The target is tyrosine 3-monooxygenase/tryptophan 5-monooxygenase activation protein, beta polypeptide like.

Target sequence: MSESSQKELVQKAKLAEQAERYDDMAEAMKAVTEEGEELTNEERNLLSVAYKNVVGARRSSWRVVSSIEQKADSSEGKQARVKEYREKIEKELKDICNDVLVSLVLGVSSYNKNMNKQLCFC

Starting nanobody, numbered sequentially rather than by an antibody scheme: QVQLVESGGGMVQPGGSLRLSCAASGFTDYDYYDSWVRRAPGKGPEWVSVINKDGSDISYADSVEGRFTISRDNAKNTLYLQMNSLKPEDTALYYCARTQFDDDELITAYWGQGTQVTVSS

Co-folded model of the target and the binder:
């Protein structure tokens, strides 16, 4: 638990946002939540932005691959590869959602017993 | 107003069983995943299990696979975690949580207050 380490992670998240590297941004903000202190408003916003983008990219990819799968010819090899790729994207989405849950439990529950928090990407 | 309410925690001896419940109310009809997350004394949170809305996508952490079963009853809007062959290391505060996705890619996460599970001889 170091204020300097937390500041470095938040700075990394901001750089990752500027570089449009949202997977790196989410990883940095996940690490901030794992330090155990309740998130500041700025940190909640960074976490929200990161997860919005990583989820959005995977949902977009999922829609594309699902469309390809529905239109695939009857080649067994091609259908198997497309299905495998769709399943990979689904696993990534599940892993991201679990990271969000863990991050929110850590970041917002330590002092208030208010368990119905909403993470808004508006 | 959305609400998640856990129940079913308690004290049990090693090798015993418990069934946790999580009643959900007030949620809109978006797609979602429901999860169990636990926090052991002196440790960070650990994801335990996840299930999607229709029950077609279920996964478990390696530490509980084969011993725990996540399920849901959509008519009752209730999530369950059947925990068998409990070990002292399963002692933790167990939370249920719901992660929703809307068509605008908004992620909203909700969780309950948790229910304590204590496994000790």
């Amino acid at each position: 638990m170091s204020e300097s380490s937390q500041k470095e992670l938040v700075q990394k998240a901001k750089l990752a946002e500027q570089a449009e590297r949202y997977d790196d941004m989410a990883e940095a903000m996940k690490a901030v939540t794992e330090e155990g202190e309740e998130l500041t408003n700025e940190e909640r916003n960074l976490l929200s932005v990161a997860y919005k983008n990583v989820v959005g990219a995977r949902r977009s990819s999922w829609r594309v691959v699902s469309s390809i799968e529905q239109k695939a010819d009857s080649s067994e090899g091609k259908q198997a590869r497309v299905k495998e790729y769709r399943e990979k994207i689904e696993k990534e989405l599940k892993d991201i959602c679990n990271d969000v849950l863990v991050s929110l439990v850590l970041g917002v529950s330590s002092y208030n017993k208010n368990m119905n928090k909403q993470l808004c990407f508006c | 107003q959305v609400q998640l309410v856990e129940s079913g925690g308690g004290m049990v001896q090693p090798g015993g069983s418990l069934r946790l419940s999580c009643a959900a109310s007030g949620f809109t009809d978006y797609d979602y995943y429901d999860s169990w997350v636990r926090r052991a004394p002196g440790k960070g949170p650990e994801w335990v299990s996840v299930i999607n809305k229709d029950g077609s996508d279920i996964s478990y952490a390696d530490s509980v696979e084969g011993r725990f079963t996540i399920s849901r009853d959509n008519a009752k809007n209730t999530l369950y975690l059947q925990m068998n062959s409990l070990k002292p290391e399963d002692t933790a505060l167990y939370y249920c949580a719901r992660t929703q996705f809307d068509d605008d890619e908004l992620i909203t996460a909700y969780w309950g207050q948790g229910t304590q599970v204590t496994v000790s001889s």

All structures and binding effects here are computed, not measured.

Problem: Step 1 makes I107D and A109F in the binder's CDR3 loop. The parent, meaning the best design so far, is the starting nanobody, which has no reliable pose from which to read contacts. Is the pair favourable or unfavourable?

Solution: Unfavourable, as predicted against the parent, which stays. The variant cannot be placed reliably either, so contacts offer no explanation.

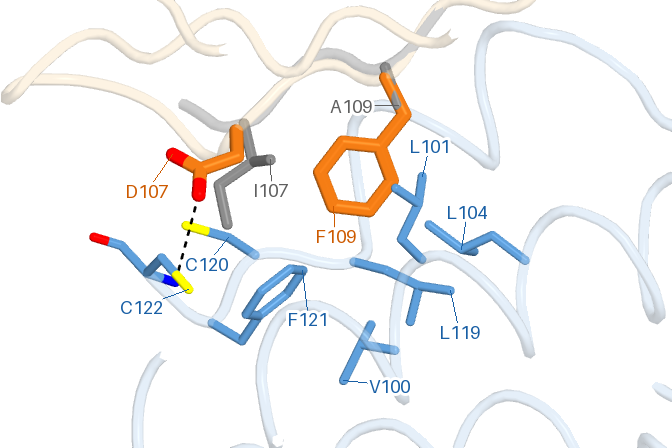
I107D and A109F near target L101, L119 and F121, with old side chains gray, new ones orange and target residues blue. In every panel, a dashed line is a polar contact in that particular model; only those that persist from model to model count as bonds in the text.

Problem: Step 2 makes F101Y and L106N in CDR3, where the parent's contacts are unknown. Is binding preserved, improved or reduced?

Solution: Predicted binding is roughly preserved, and the parent stays. Binder Y101 lies against target V55 and C97, and binder N106 against target C122, without evident benefit.

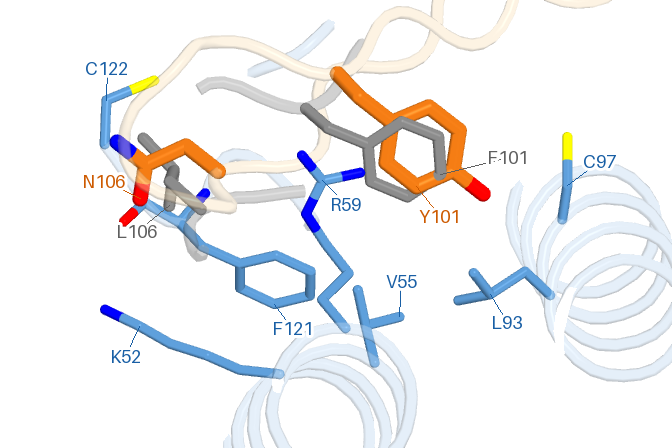
F101Y and L106N with target V55, C97 and C122.

Problem: Step 3 removes two CDR3 methyl groups whose contacts are likewise unknown. What's the verdict on A97G with A109G?

Solution: Neutral. Modelled binding is about the same, and neither edit is kept. Binder G97 grazes target L101, while binder G109 forms a backbone hydrogen bond with target L119, which requires no side chain.

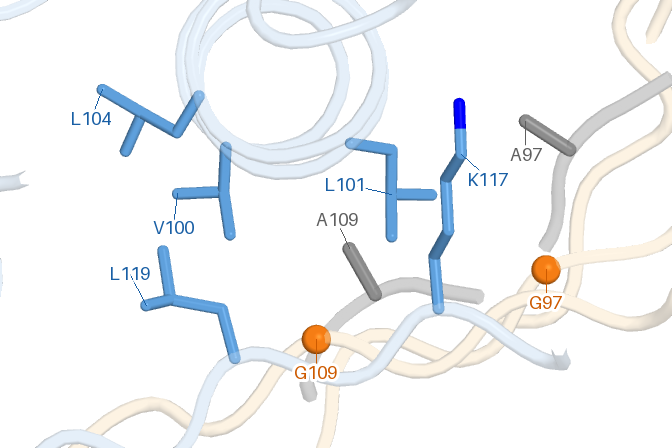
A97G and A109G with target L101 and L119.

Problem: Step 4 puts L106M and I107E into CDR3 of the same unplaced parent. State whether this is favourable or unfavourable.

Solution: Unfavourable in the prediction, so both are dropped. No dependable pose emerges. As in step 1, an acid replaces binder I107, hinting that charge is unwelcome there, though neither step isolates it.

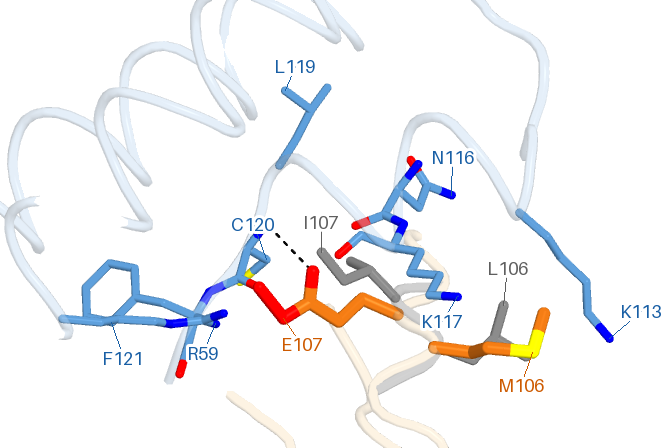
L106M and I107E with target R59, L119 and F121.

Problem: Step 5 makes I58T in CDR2 and E105D in CDR3, again with no known parent contacts. Does binding hold, improve or decline?

Solution: It is predicted to improve, and this variant becomes the parent. Binder D105 sits against target G56 and forms a salt bridge with R59 on the same helix. Binder T58 only brushes target K94. The shorter acid may position its charge well, but either edit could contribute.

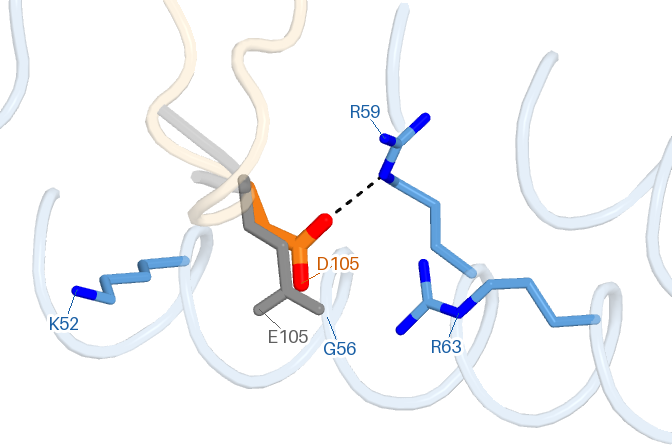
E105D with target G56, R59 and R63.

Problem: Step 6 makes T99L and L106I in CDR3. Binder T99 touches target C97, and binder L106 lies along target C120, F121 and C122. What's the verdict?

Solution: Favourable: computed binding improves, and both edits carry forward. Binder L99 reaches target C97, V100 and L101, while binder I106 meets target K52. Leucine plausibly suits that nonpolar helical patch better than small, polar threonine, although its effect is not isolated.

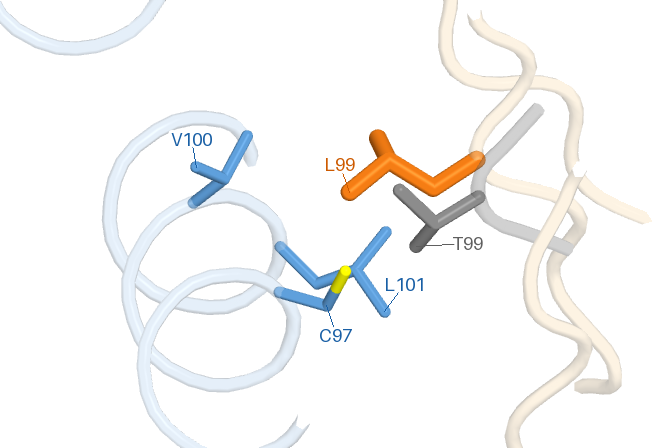
T99L with target C97, V100 and L101.

Problem: Step 7 makes D105Q and A109I. Binder D105 touches target G56 and pairs with target R59, and the backbone of binder A109 bonds to that of target L119. Is this favourable or unfavourable?

Solution: Strongly unfavourable for predicted binding, and the parent stays. The variant has no trustworthy pose. Glutamine gives up the charge, and isoleucine may crowd the target strand.

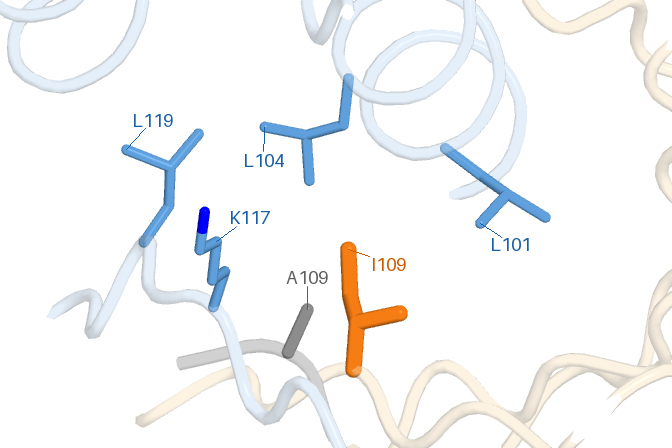
A109I with target L101, L104 and L119.

Problem: Step 8 makes D57K and I107F. In CDR2, binder D57 forms a salt bridge with target K94, close to the like-charged target E90. Binder I107 rests on target Y51, V55 and F121. Is binding preserved, improved or reduced?

Solution: Greatly reduced in the model, so neither is kept. Binder F107 touches target K52, V55, V100 and F121, bonding to the last through its backbone, and binder D105 gains a bridge to target R63. However, binder K57 finds no stable partner, binder D31 loses its bridge to target R59, and binder I106 and W111 lose packing. Charge reversal beside target K94 is a likely cost, and the ring may also displace its neighbours.

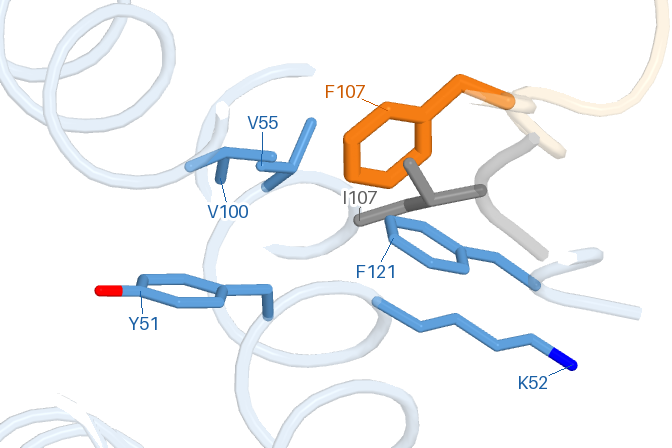
I107F with target Y51, V55 and F121.

Problem: Step 9 makes L99K and I107T. Binder L99 covers target C97, V100 and L101, and binder I107 covers target Y51, V55 and F121. What's the verdict?

Solution: Unfavourable, with much weaker binding expected and no reliable pose. The parent stays. Both edits bring polar groups to hydrophobic surfaces, where shedding water is probably costly.

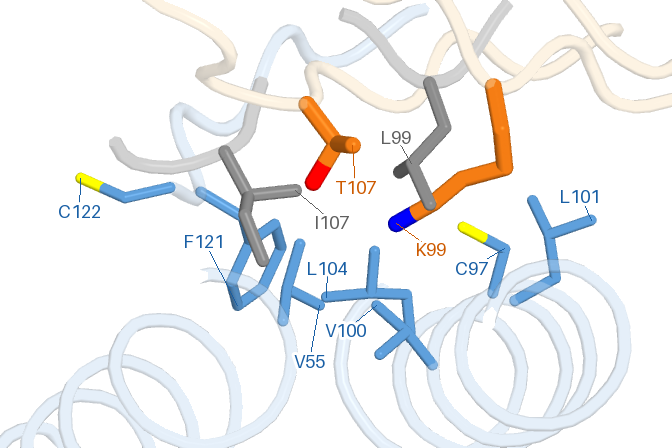
L99K and I107T with target V55, C97, V100 and F121.

Problem: Step 10 makes L99F and I106A. Binder L99 contacts target C97, V100 and L101, and binder I106 contacts target K52. State whether the pair is favourable or unfavourable.

Solution: Favourable by prediction, giving a new parent. Binder F99 spans target V55, C97 and V100, while binder A106 just skims target F121. Binder P45 gains packing with target V102, binder D105 a bridge to target R63, and binder I107 a backbone bond to target F121. Binder Y33, I107 and W111 each give up some packing. The ring may fill the space between helices better, or alanine may let the loop resettle.

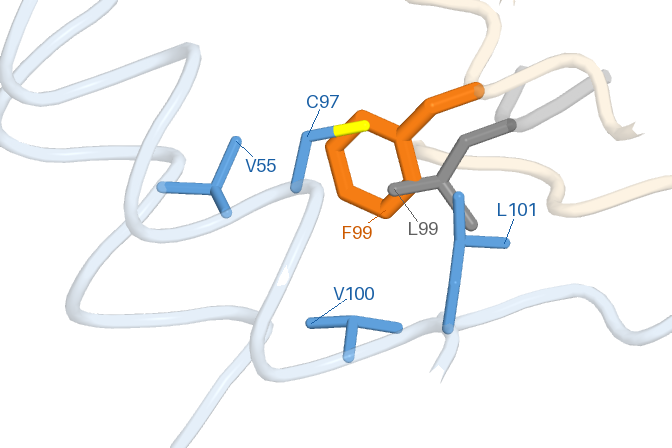
L99F with target V55, C97 and V100.

Problem: Step 11 makes T108W and A109S. Binder T108 leans on target C120, and binder A109 shares a backbone bond with target L119. Is binding preserved, improved or reduced?

Solution: Predicted binding is sharply reduced, and the parent stays. Binder W108 reaches target C120 and C122, but binder S109 lacks the backbone bond and only grazes target L104 and N116. In the framework, binder W111 leaves target Q118 and L119, and binder P45 leaves target V102. Together the edits appear to disturb the strand pairing.

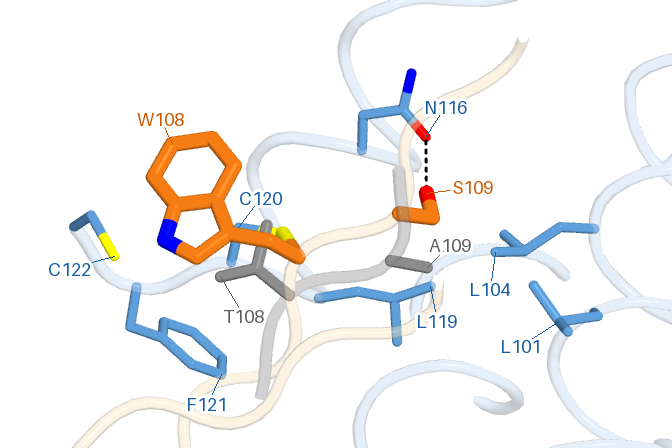
T108W and A109S with target L104, L119 and C120.

Problem: Step 12 makes D105Y and Y110N in CDR3. Binder D105 pairs with target R63, and binder Y110 rests against target Q118. What's the verdict?

Solution: Unfavourable, with far weaker modelled binding, so both are discarded. The pose becomes uncertain. Losing the salt bridge, the aromatic packing or both could account for it.

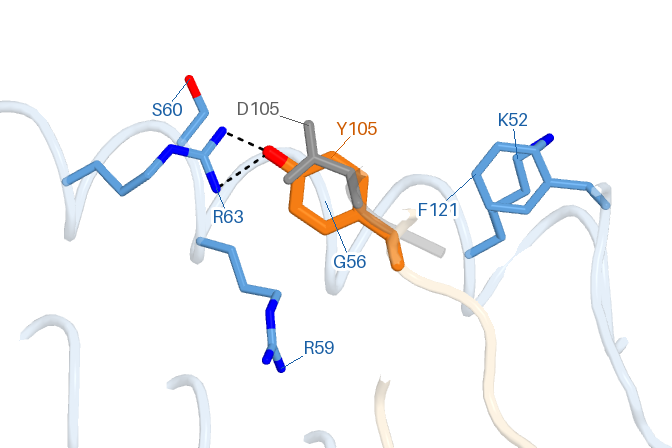
D105Y with target R59 and R63.

Problem: Step 13 combines D105Y with I107M. Binder D105 bridges to target R63, while binder I107 touches target V55 and F121 and bonds to the latter's backbone. Is this favourable or unfavourable?

Solution: Strongly unfavourable in the prediction, with no settled pose, and the parent stays. Every variant that removes the acid at binder position 105 fares badly, suggesting that the charge matters, though each carries another edit.

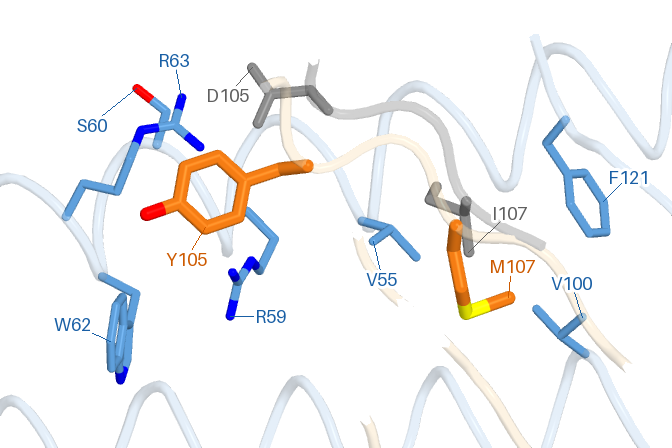
D105Y and I107M with target V55, R63 and F121.

Problem: Step 14 makes K53D and T108G. Binder K53, in CDR2, has no lasting target contact, and binder T108 touches target C120. Does binding hold, improve or decline?

Solution: It is predicted to decline, and neither edit is kept. Binder D53 also lacks a partner, and binder G108 scarcely meets the target strand. Binder D105 loses its bridge and binder I107 its packing, despite new contacts from binder Y33, S35 and F99 to target C97, N98 and L101, respectively. Glycine may leave CDR3 too flexible.

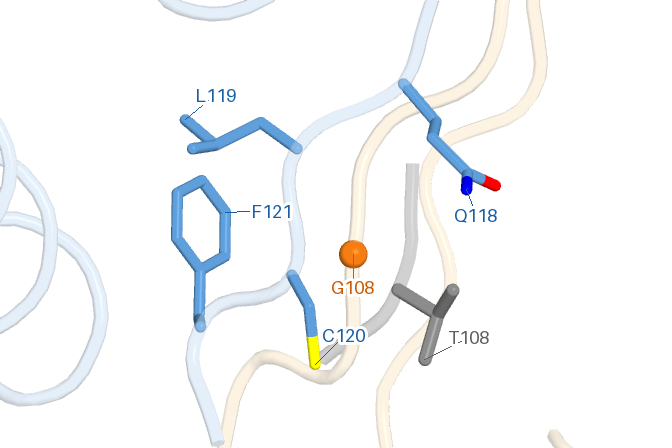
T108G with target L119, C120 and F121.

Problem: Step 15 makes D31T and F101I. Binder D31, in CDR1, forms a salt bridge with target R59, and binder F101 lies against target V55 and R59. What's the verdict?

Solution: Unfavourable, with much weaker computed binding, so the parent stays. Binder T31 offers target R59 only a hydrogen bond. Binder I101 keeps the ring's partners, but binder F99 loses target V55, while binder Y33 gains target C97. The lost charge pair and altered packing may both contribute.

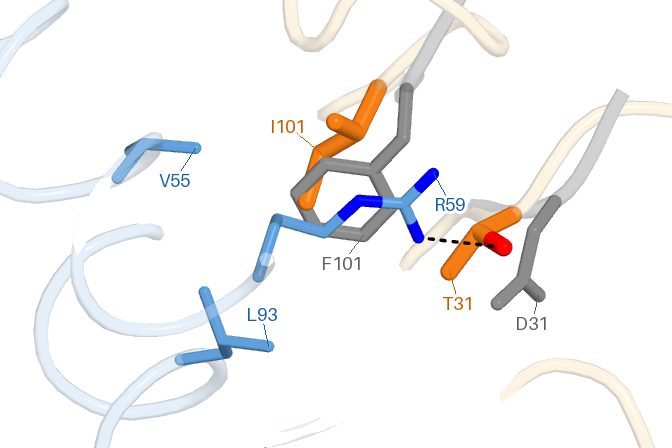
D31T and F101I with target V55, R59 and L93.

The best design overall comes from step 10 and carries I58T, T99F, E105D and L106A. It ranks far above the start, and its interface is predicted with moderate confidence.

Final sequence: QVQLVESGGGMVQPGGSLRLSCAASGFTDYDYYDSWVRRAPGKGPEWVSVINKDGSDTSYADSVEGRFTISRDNAKNTLYLQMNSLKPEDTALYYCARFQFDDDDAITAYWGQGTQVTVSS

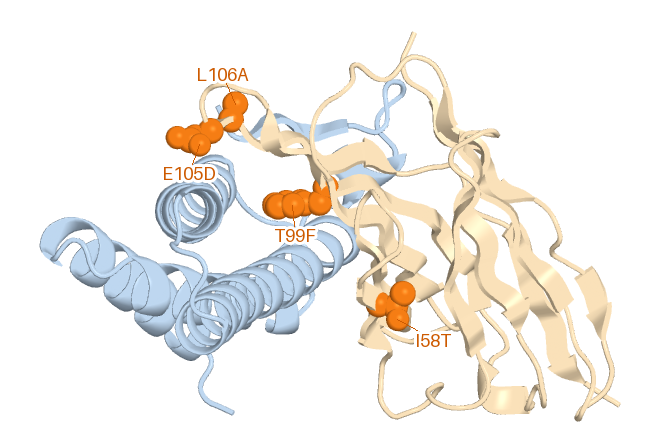
The final complex, with the target pale blue, the binder pale orange and side chains that differ from the start as orange spheres.

Against this target, the predictions favour a hydrophobic CDR3 centre bordered by acids. Binder F99, F101 and I107 gather around target V55, with further packing on target C97, V100 and F121. Binder D31, D57 and D105 pair with target R59, K94 and R63, respectively.

They also favour backbone pairing of binder I107, A109 and W111 with target F121, L119 and K117, supported by packing from binder T108 and Y110. Small alanines suffice at binder positions 106 and 109. The binder's framework adds P45 against target V102 and L106, and W47 hydrogen-bonded to target N98.

Because the edits come in pairs, the cautions are inferences: avoid removing the binder's three bridging acids, placing polar groups at its positions 99 or 107, enlarging positions 107 to 109, or putting glycine at 108.